Target, a P-II family nitrogen regulator from a Dehalococcoidia bacterium: MIKIEAVIKPEKATEIGMALMDAGVGGYFLSNVTGKGNEKGIEVTTGGTKKFRRATVPKTIITTVVDESQKEMVISILLKNAKTGDGEIGDGKIFISNVEEVIRVRTNERGKEAL

Starting binder, a 94-residue minibinder: LKEIKRRFKKDKRRLRRLKREAKNTKSKKVKKLIRFIGILVAQLTRDIAKAAAMSGGDDDEEVVTLRKLMAMVLRDIEKLLDKLERRIRAAANQ

Structure prediction before any mutation:
Amino acid sequence: MIKIEAVIKPEKATEIGMALMDAGVGGYFLSNVTGKGNEKGIEVTTGGTKKFRRATVPKTIITTVVDESQKEMVISILLKNAKTGDGEIGDGKIFISNVEEVIRVRTNERGKEAL
Amino acid sequence: LKEIKRRFKKDKRRLRRLKREAKNTKSKKVKKLIRFIGILVAQLTRDIAKAAAMSGGDDDEEVVTLRKLMAMVLRDIEKLLDKLERRIRAAANQ
């Protein structure tokens, strides 16, 4: 099992969420985050001297845990729908990690059945 | 924040009504859309709670940014509720 975490532009989140739902991936979370990011801020020129000011860059995090058989489908949906045009800085990142085990708290079910 | 809460309360009531109208549907498209709107409702509920916990005013960049995000999610919920109503009516005409 794998966890997929996508950090994407908030204006793309609804389209991506619908695409995931339509593809049969119905178990995911959406979280809006605000704060200073690692992206460079707006370049401002004052008196011929360049300055950089970090801006708050809002992002949406989509988190899902899926079976490995769904991995490439989910990645494809994310890449297709998160891009602005042919790809821009700030379109996002996808973090993929292994999940040793999933346990449903209500039932104590383990593994794929706990998804 | 007050206006977002007011519209969200109305939207939640609308969703509850549409769910009742669709309780016997066999349409997968209707069921999936209801489920997705529920995810957005949960997201906005969390964002409202976060905004209520913030101490900054209208001049706090983070507060302004969160309010803009909430407004965007609210507009999406309203658009999807309109779509849901159309799908429920289409399924009922089968």

The site on the target combines a helical face (P10, E11, T14, G17, M18, M21, D22), a strand (L30, S31, N32) and nearby loops (including G26, Y28, T34 and P58). The binder meets it with helix 2, where F36 lies against target T14, G17, M18, M21 and Y28, and with helix 3. All structures here are computed models, and every outcome is a prediction drawn from them, not a measurement.

## Trial 1

I39L/E61A/L69F scores far below the starting design, our initial running best. Before the change, binder I39 rests on target Y28 and L30, binder E61 hydrogen-bonds to the backbone of target T56, and binder L69 sits among target P10, N32 and P58. The variant cannot be placed reliably, so its contacts are unknown. Phenylalanine may be too bulky, but no single change can be blamed.

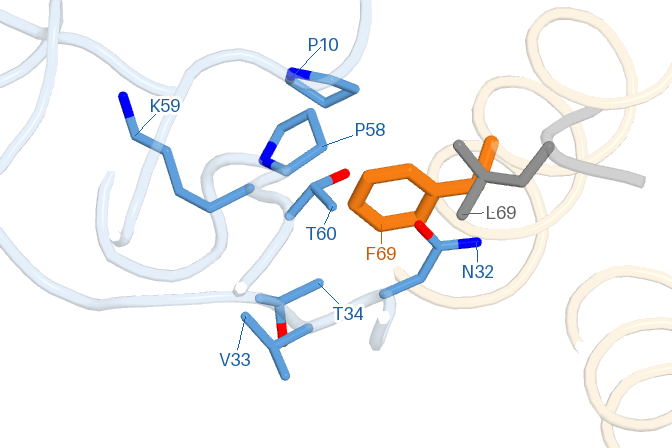
L69F near target P10, N32 and P58, with the old side chain gray, the new one orange and target residues blue. These views use one predicted model apiece and draw its polar contacts as dashes; a bond that most other predictions lack is treated as absent in the text.

## Trial 2

K32R/L40M/E61V scores below the running best. Binder R32 still lies on target M21 but lacks the lysine's hydrogen bond to the D22 backbone. Binder V61 cannot make the glutamate's bond to target T56, while M40, like the leucine, only grazes target T14 and L30. Binder E62 also loses its bond to target T34, and binder R35 its packing on target G26. These losses may add up.

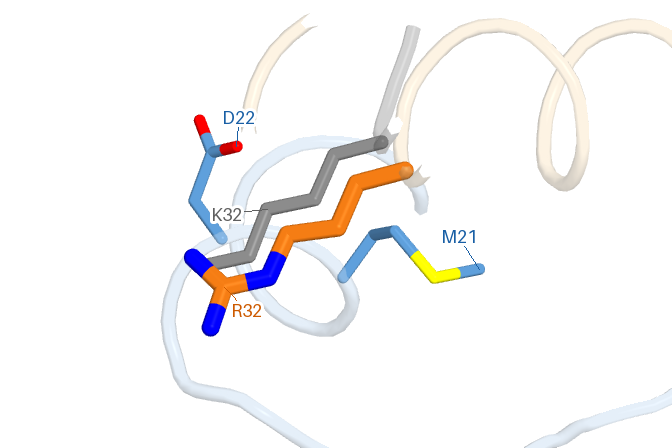
K32R beside target M21 and D22.

## Trial 3

D58P scores about level with the running best and is not kept. Neither residue makes lasting contact with the target from this binder loop, which appears to tolerate proline.

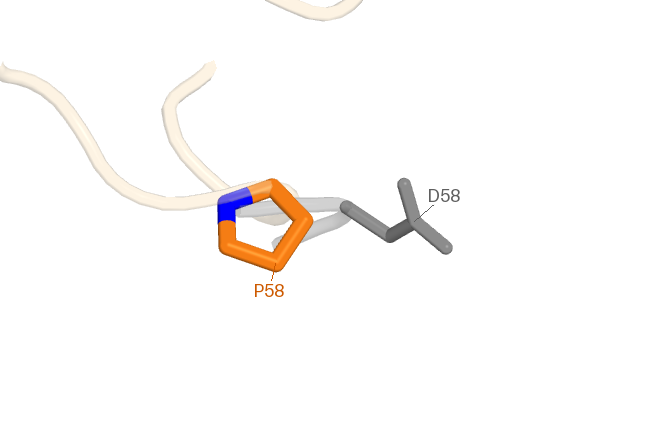
D58P, with no target residue close enough to draw.

## Trial 4

I39A falls far below the running best. Isoleucine in binder helix 2 covers target Y28 and L30, whereas alanine hardly reaches Y28. Binder K32 also loses its bond to target D22, and binder R35 its packing on target M21 and G26. This lone change suggests that isoleucine's nonpolar bulk both covers the patch and seats its neighbors.

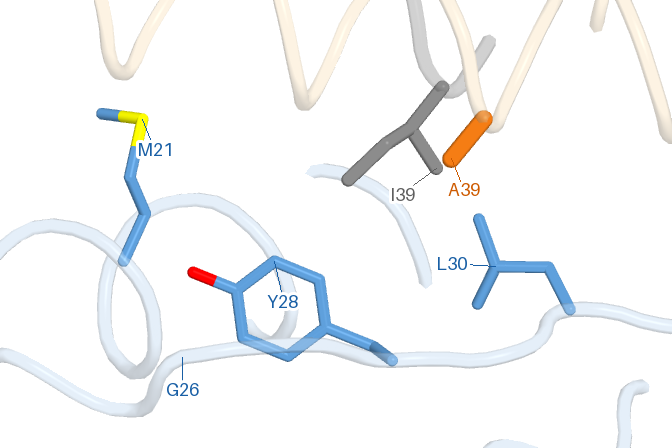
I39A with target M21, G26, Y28 and L30.

## Trial 5

With Q43Y, the design scores far below the running best. The glutamine in binder helix 2 lies against target L30 and hydrogen-bonds to target N32. The tyrosine variant yields no trustworthy arrangement; a rigid ring may simply not fit against the strand.

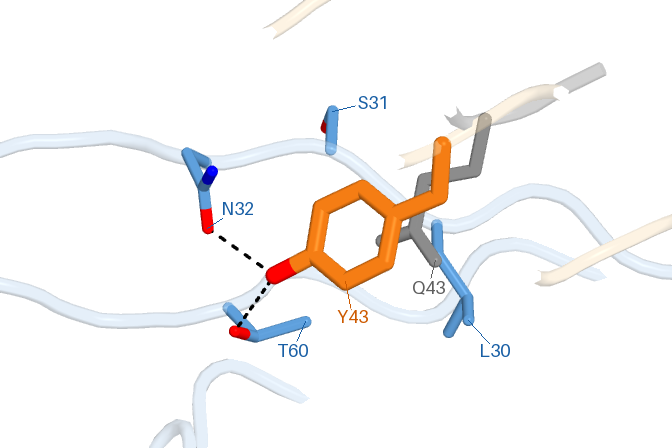
Q43Y near target L30, S31 and N32.

## Trial 6

K32P scores below the running best. Proline keeps the contact with target M21 but cannot donate a hydrogen bond to the D22 backbone. Binder R35 and F36 also come off target M21. The missing bond probably matters, and proline may additionally distort the helix.

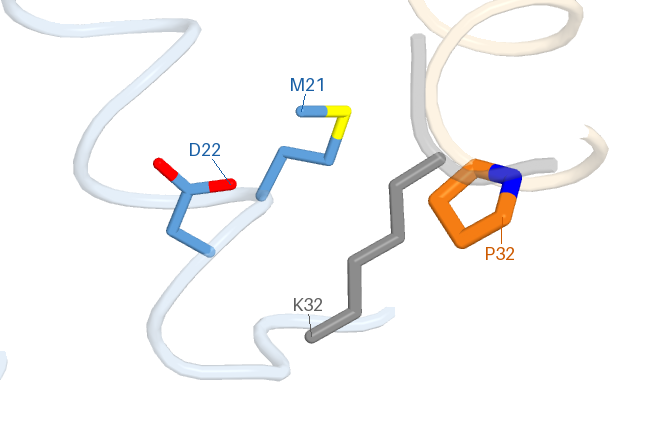
K32P beside target M21 and D22.

## Trial 7

V73T scores above the running best and replaces it. This position in binder helix 3 only brushes target N32, before and after. Threonine is about the size of valine and adds a hydroxyl, which might suit a polar neighbor, but the contacts do not explain the gain.

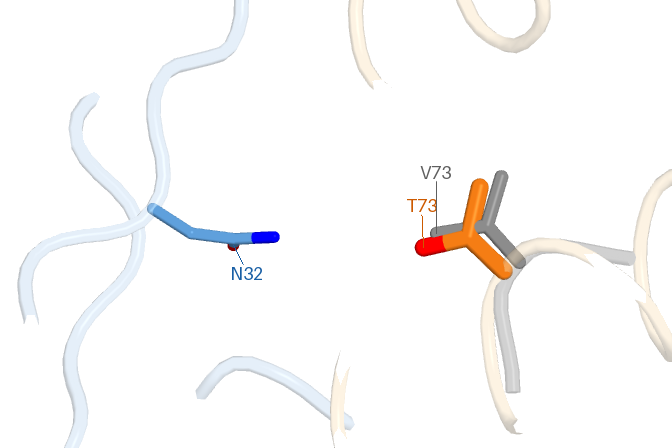
V73T near target N32.

## Trial 8

I39M/E62Q/L69I lands far below the running best, which now carries V73T. Binder M39 keeps target Y28 but loses L30. Binder Q62 gives up the glutamate's bond to target T34, and binder I69 keeps target N32 and P58 but loses P10. Binder K32, R35 and T65 shed contacts too. The changes are chemically conservative, so together they suggest that side-chain shape matters here.

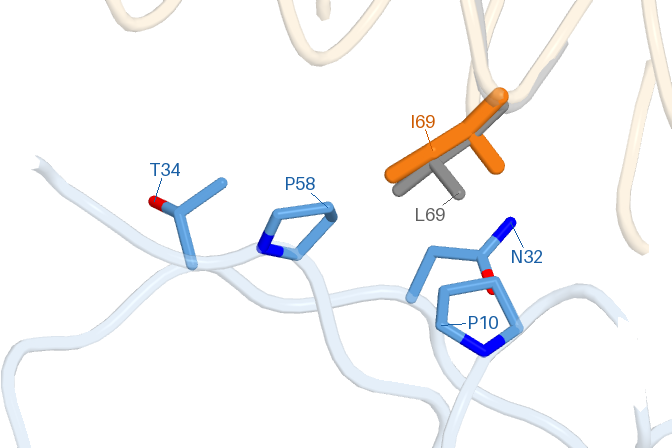
L69I among target P10, N32, T34 and P58.

## Trial 9

I39R/E62K/D76Y also scores far below the running best. The binder docks differently: its R39 forms a salt bridge with target E11, its K62 forms one with target D22, and its Y76 lies on target N32. These replace the original contacts with target Y28 and L30, T34, and T14, respectively. New salt bridges need not make up for an abandoned fit.

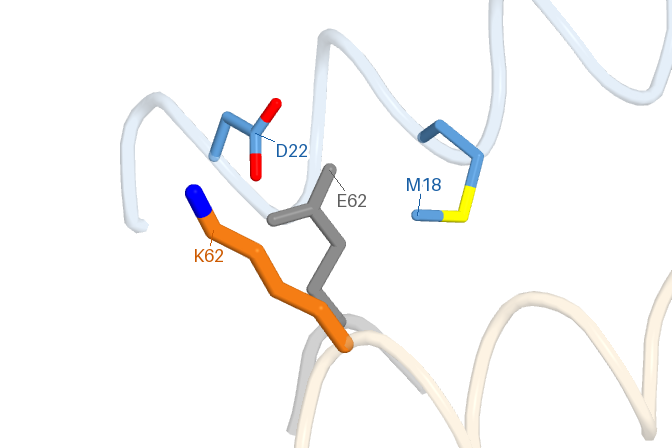
E62K near target M18 and D22, with the old binder laid onto the new pose.

## Trial 10

Q43R comes in far below the running best. Arginine still rests on target L30, but binder R46 loses its bond to the L30 backbone, and binder K32 and R35 lose contacts with target D22 and G26. A long, charged side chain here seems to unsettle helix 2.

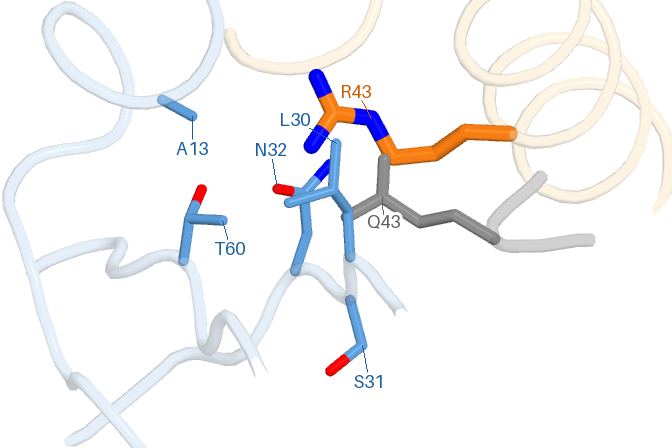
Q43R near target L30, S31 and N32.

## Trial 11

Q43L/E61P/K83I scores above the running best, and all three changes are carried forward. Binder L43 lies against target S31 as well as L30. Binder P61 gives up the glutamate's contacts with target A55 and T56, I83 loses the lysine's faint touch on target M18, and binder T65 leaves target T56. A compact nonpolar leucine plausibly suits L30 where tyrosine and arginine do not, though its share is not isolated. Contact with target T56 appears dispensable.

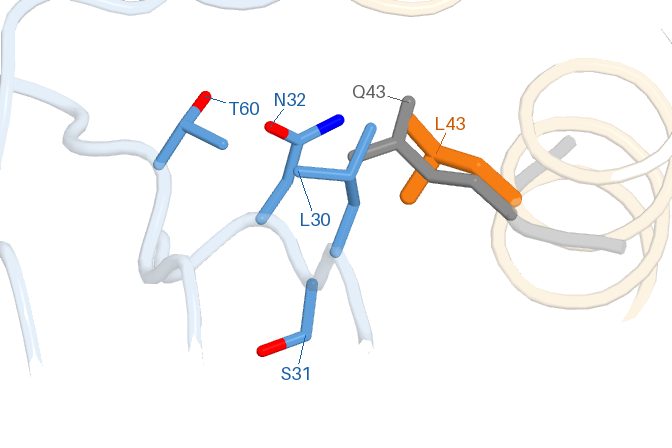
Q43L near target L30, S31 and N32.

## Trial 12

R35E scores below the new running best. Arginine in binder helix 2 lies on target M21 and G26 and donates a hydrogen bond to the G26 backbone. Glutamate keeps only M21, and binder F36 slips off that residue. A shorter, acidic side chain presumably cannot reach or satisfy the backbone carbonyl.

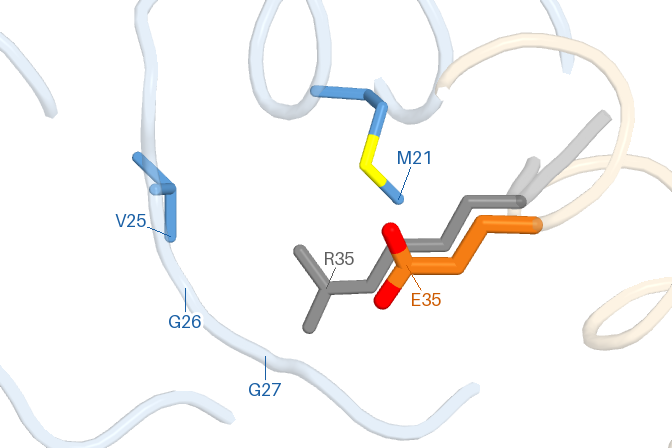
R35E with target M21, V25, G26 and G27.

## Trial 13

L40I/K50E/E62R drops far below the running best. All three binder positions touch the target only lightly. Position 40 loses target T14 but still skims L30, position 50 stays near target N32, and position 62 leaves target T34, G35 and K36. Binder L43 and D47 even gain packing on target N32. The contacts do not account for so large a drop, although the charge reversals may contribute.

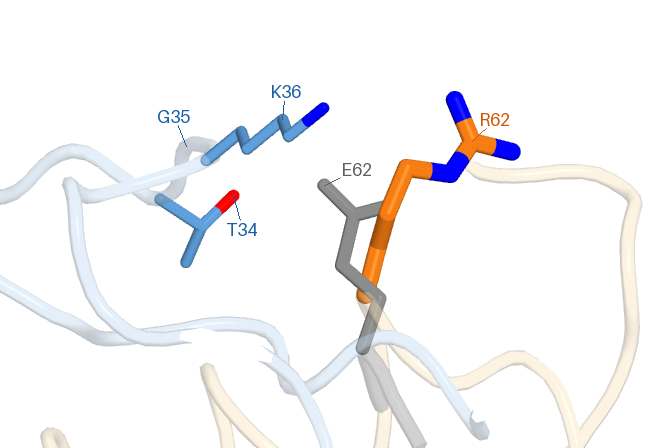
E62R near target T34, G35 and K36.

## Trial 14

R67K leaves the score about where it was, and the running best stands. Both residues are positive, and neither engages the target from this spot on binder helix 3.

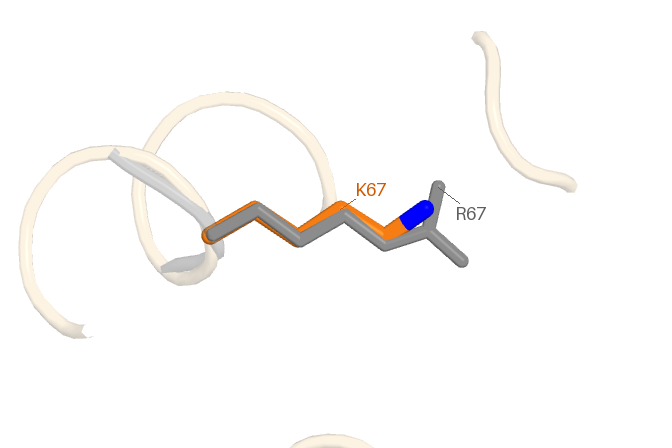
R67K, with no target residue within drawing range.

## Trial 15

N24H/T65A/L66R roughly ties the running best and is not adopted. Binder loop position 24 stays clear of the target, and binder A65 keeps target T34 but loses P58. Binder R66, unlike the leucine, reaches the target, hydrogen-bonding to T34 and the N32 backbone, while binder L43 gains packing on target N32. The added bonds bring no net predicted benefit.

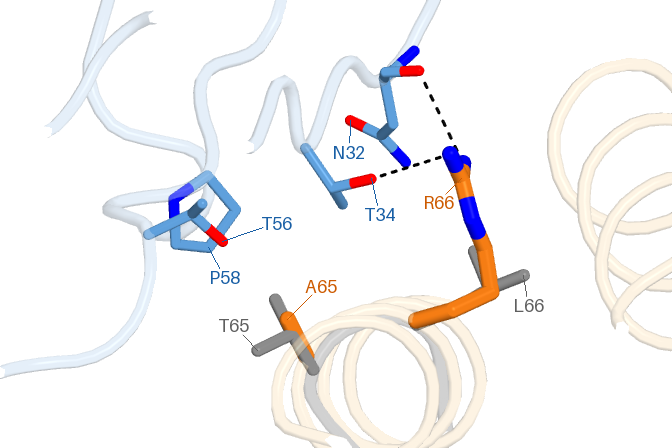
T65A and L66R with target N32, T34, T56 and P58.

## Trial 16

T65A alone scores about the same as the running best, which stays. Binder A65 again holds target T34 and releases P58, so that contact seems to contribute little. It is therefore unlikely that T65A masks a large gain from L66R in the previous trial.

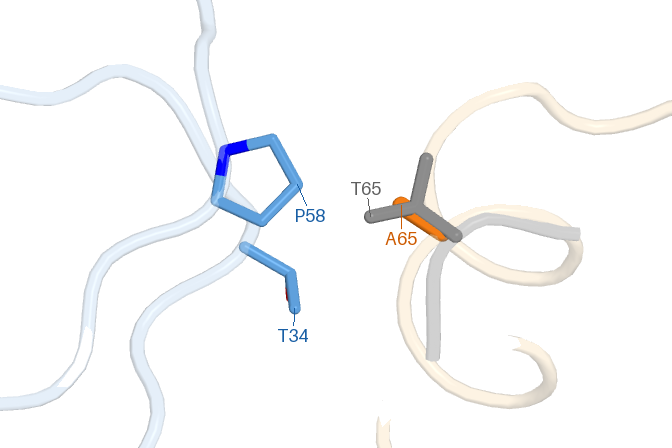
T65A beside target T34 and P58.

## Trial 17

K32G/K50G/M72W scores far below the running best. Binder G32 loses the bond to target D22 and scarcely meets M21, while G50 no longer brushes target N32. Binder W72 only grazes target P10 and E11, where methionine fits closely. Binder L33 and L43 gain contacts, but R35 loses its bond to target G26, and F36 and L80 leave target M21 and M18, respectively. Glycines may loosen helix 2 and tryptophan may fit poorly; the effects cannot be separated.

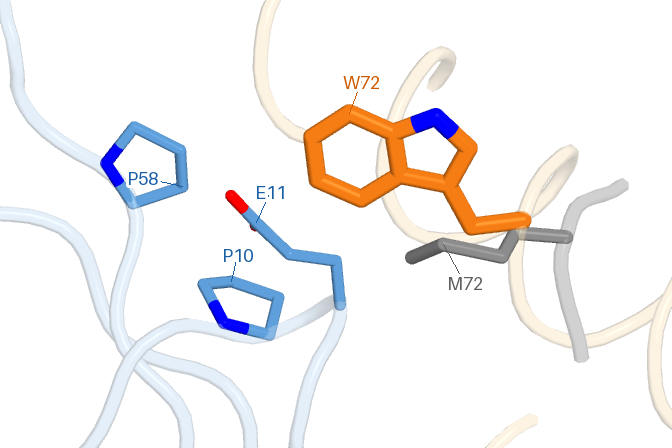
M72W with target P10, E11 and P58.

## What the target wants

The best design overall comes from trial 11. It carries Q43L/E61P/V73T/K83I, scores above the start and has a confidently predicted interface.

Final binder: LKEIKRRFKKDKRRLRRLKREAKNTKSKKVKKLIRFIGILVALLTRDIAKAAAMSGGDDDPEVVTLRKLMAMTLRDIEKLLDILERRIRAAANQ

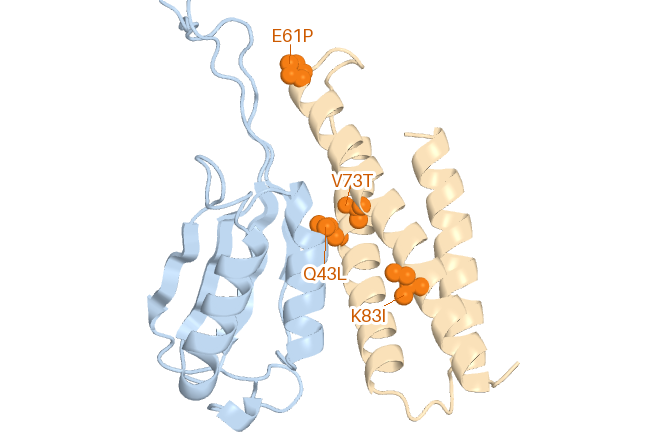
The final complex, with the target pale blue, the binder pale orange and side chains that differ from the start as orange spheres.

The predictions favor a nonpolar core on binder helix 2: isoleucine at 39 over target Y28 and L30, leucine at 43 against target L30 and S31, and the aromatic F36, never varied, across target M18, M21 and Y28. Beside this core, they favor long, positive hydrogen-bond donors, with binder K32 and R35 reaching the backbone of target D22 and G26. Binder R46 and D47, also untested, bond to target L30 and N32.

On binder helix 3, L69 and M72 cover the region around target P10, and they are replaced only in combinations that score far lower. Binder D76 bonds to target T14, binder L80 rests on target M18, and threonine is preferred to valine at 73. Binder positions 58, 65 and 67 tolerate the changes tried.

The predictions argue against shrinking binder position 39, placing tyrosine or arginine at 43, making 35 acidic, or putting proline at 32. Overall, they favor a close nonpolar fit flanked by hydrogen bonds to the target's backbone.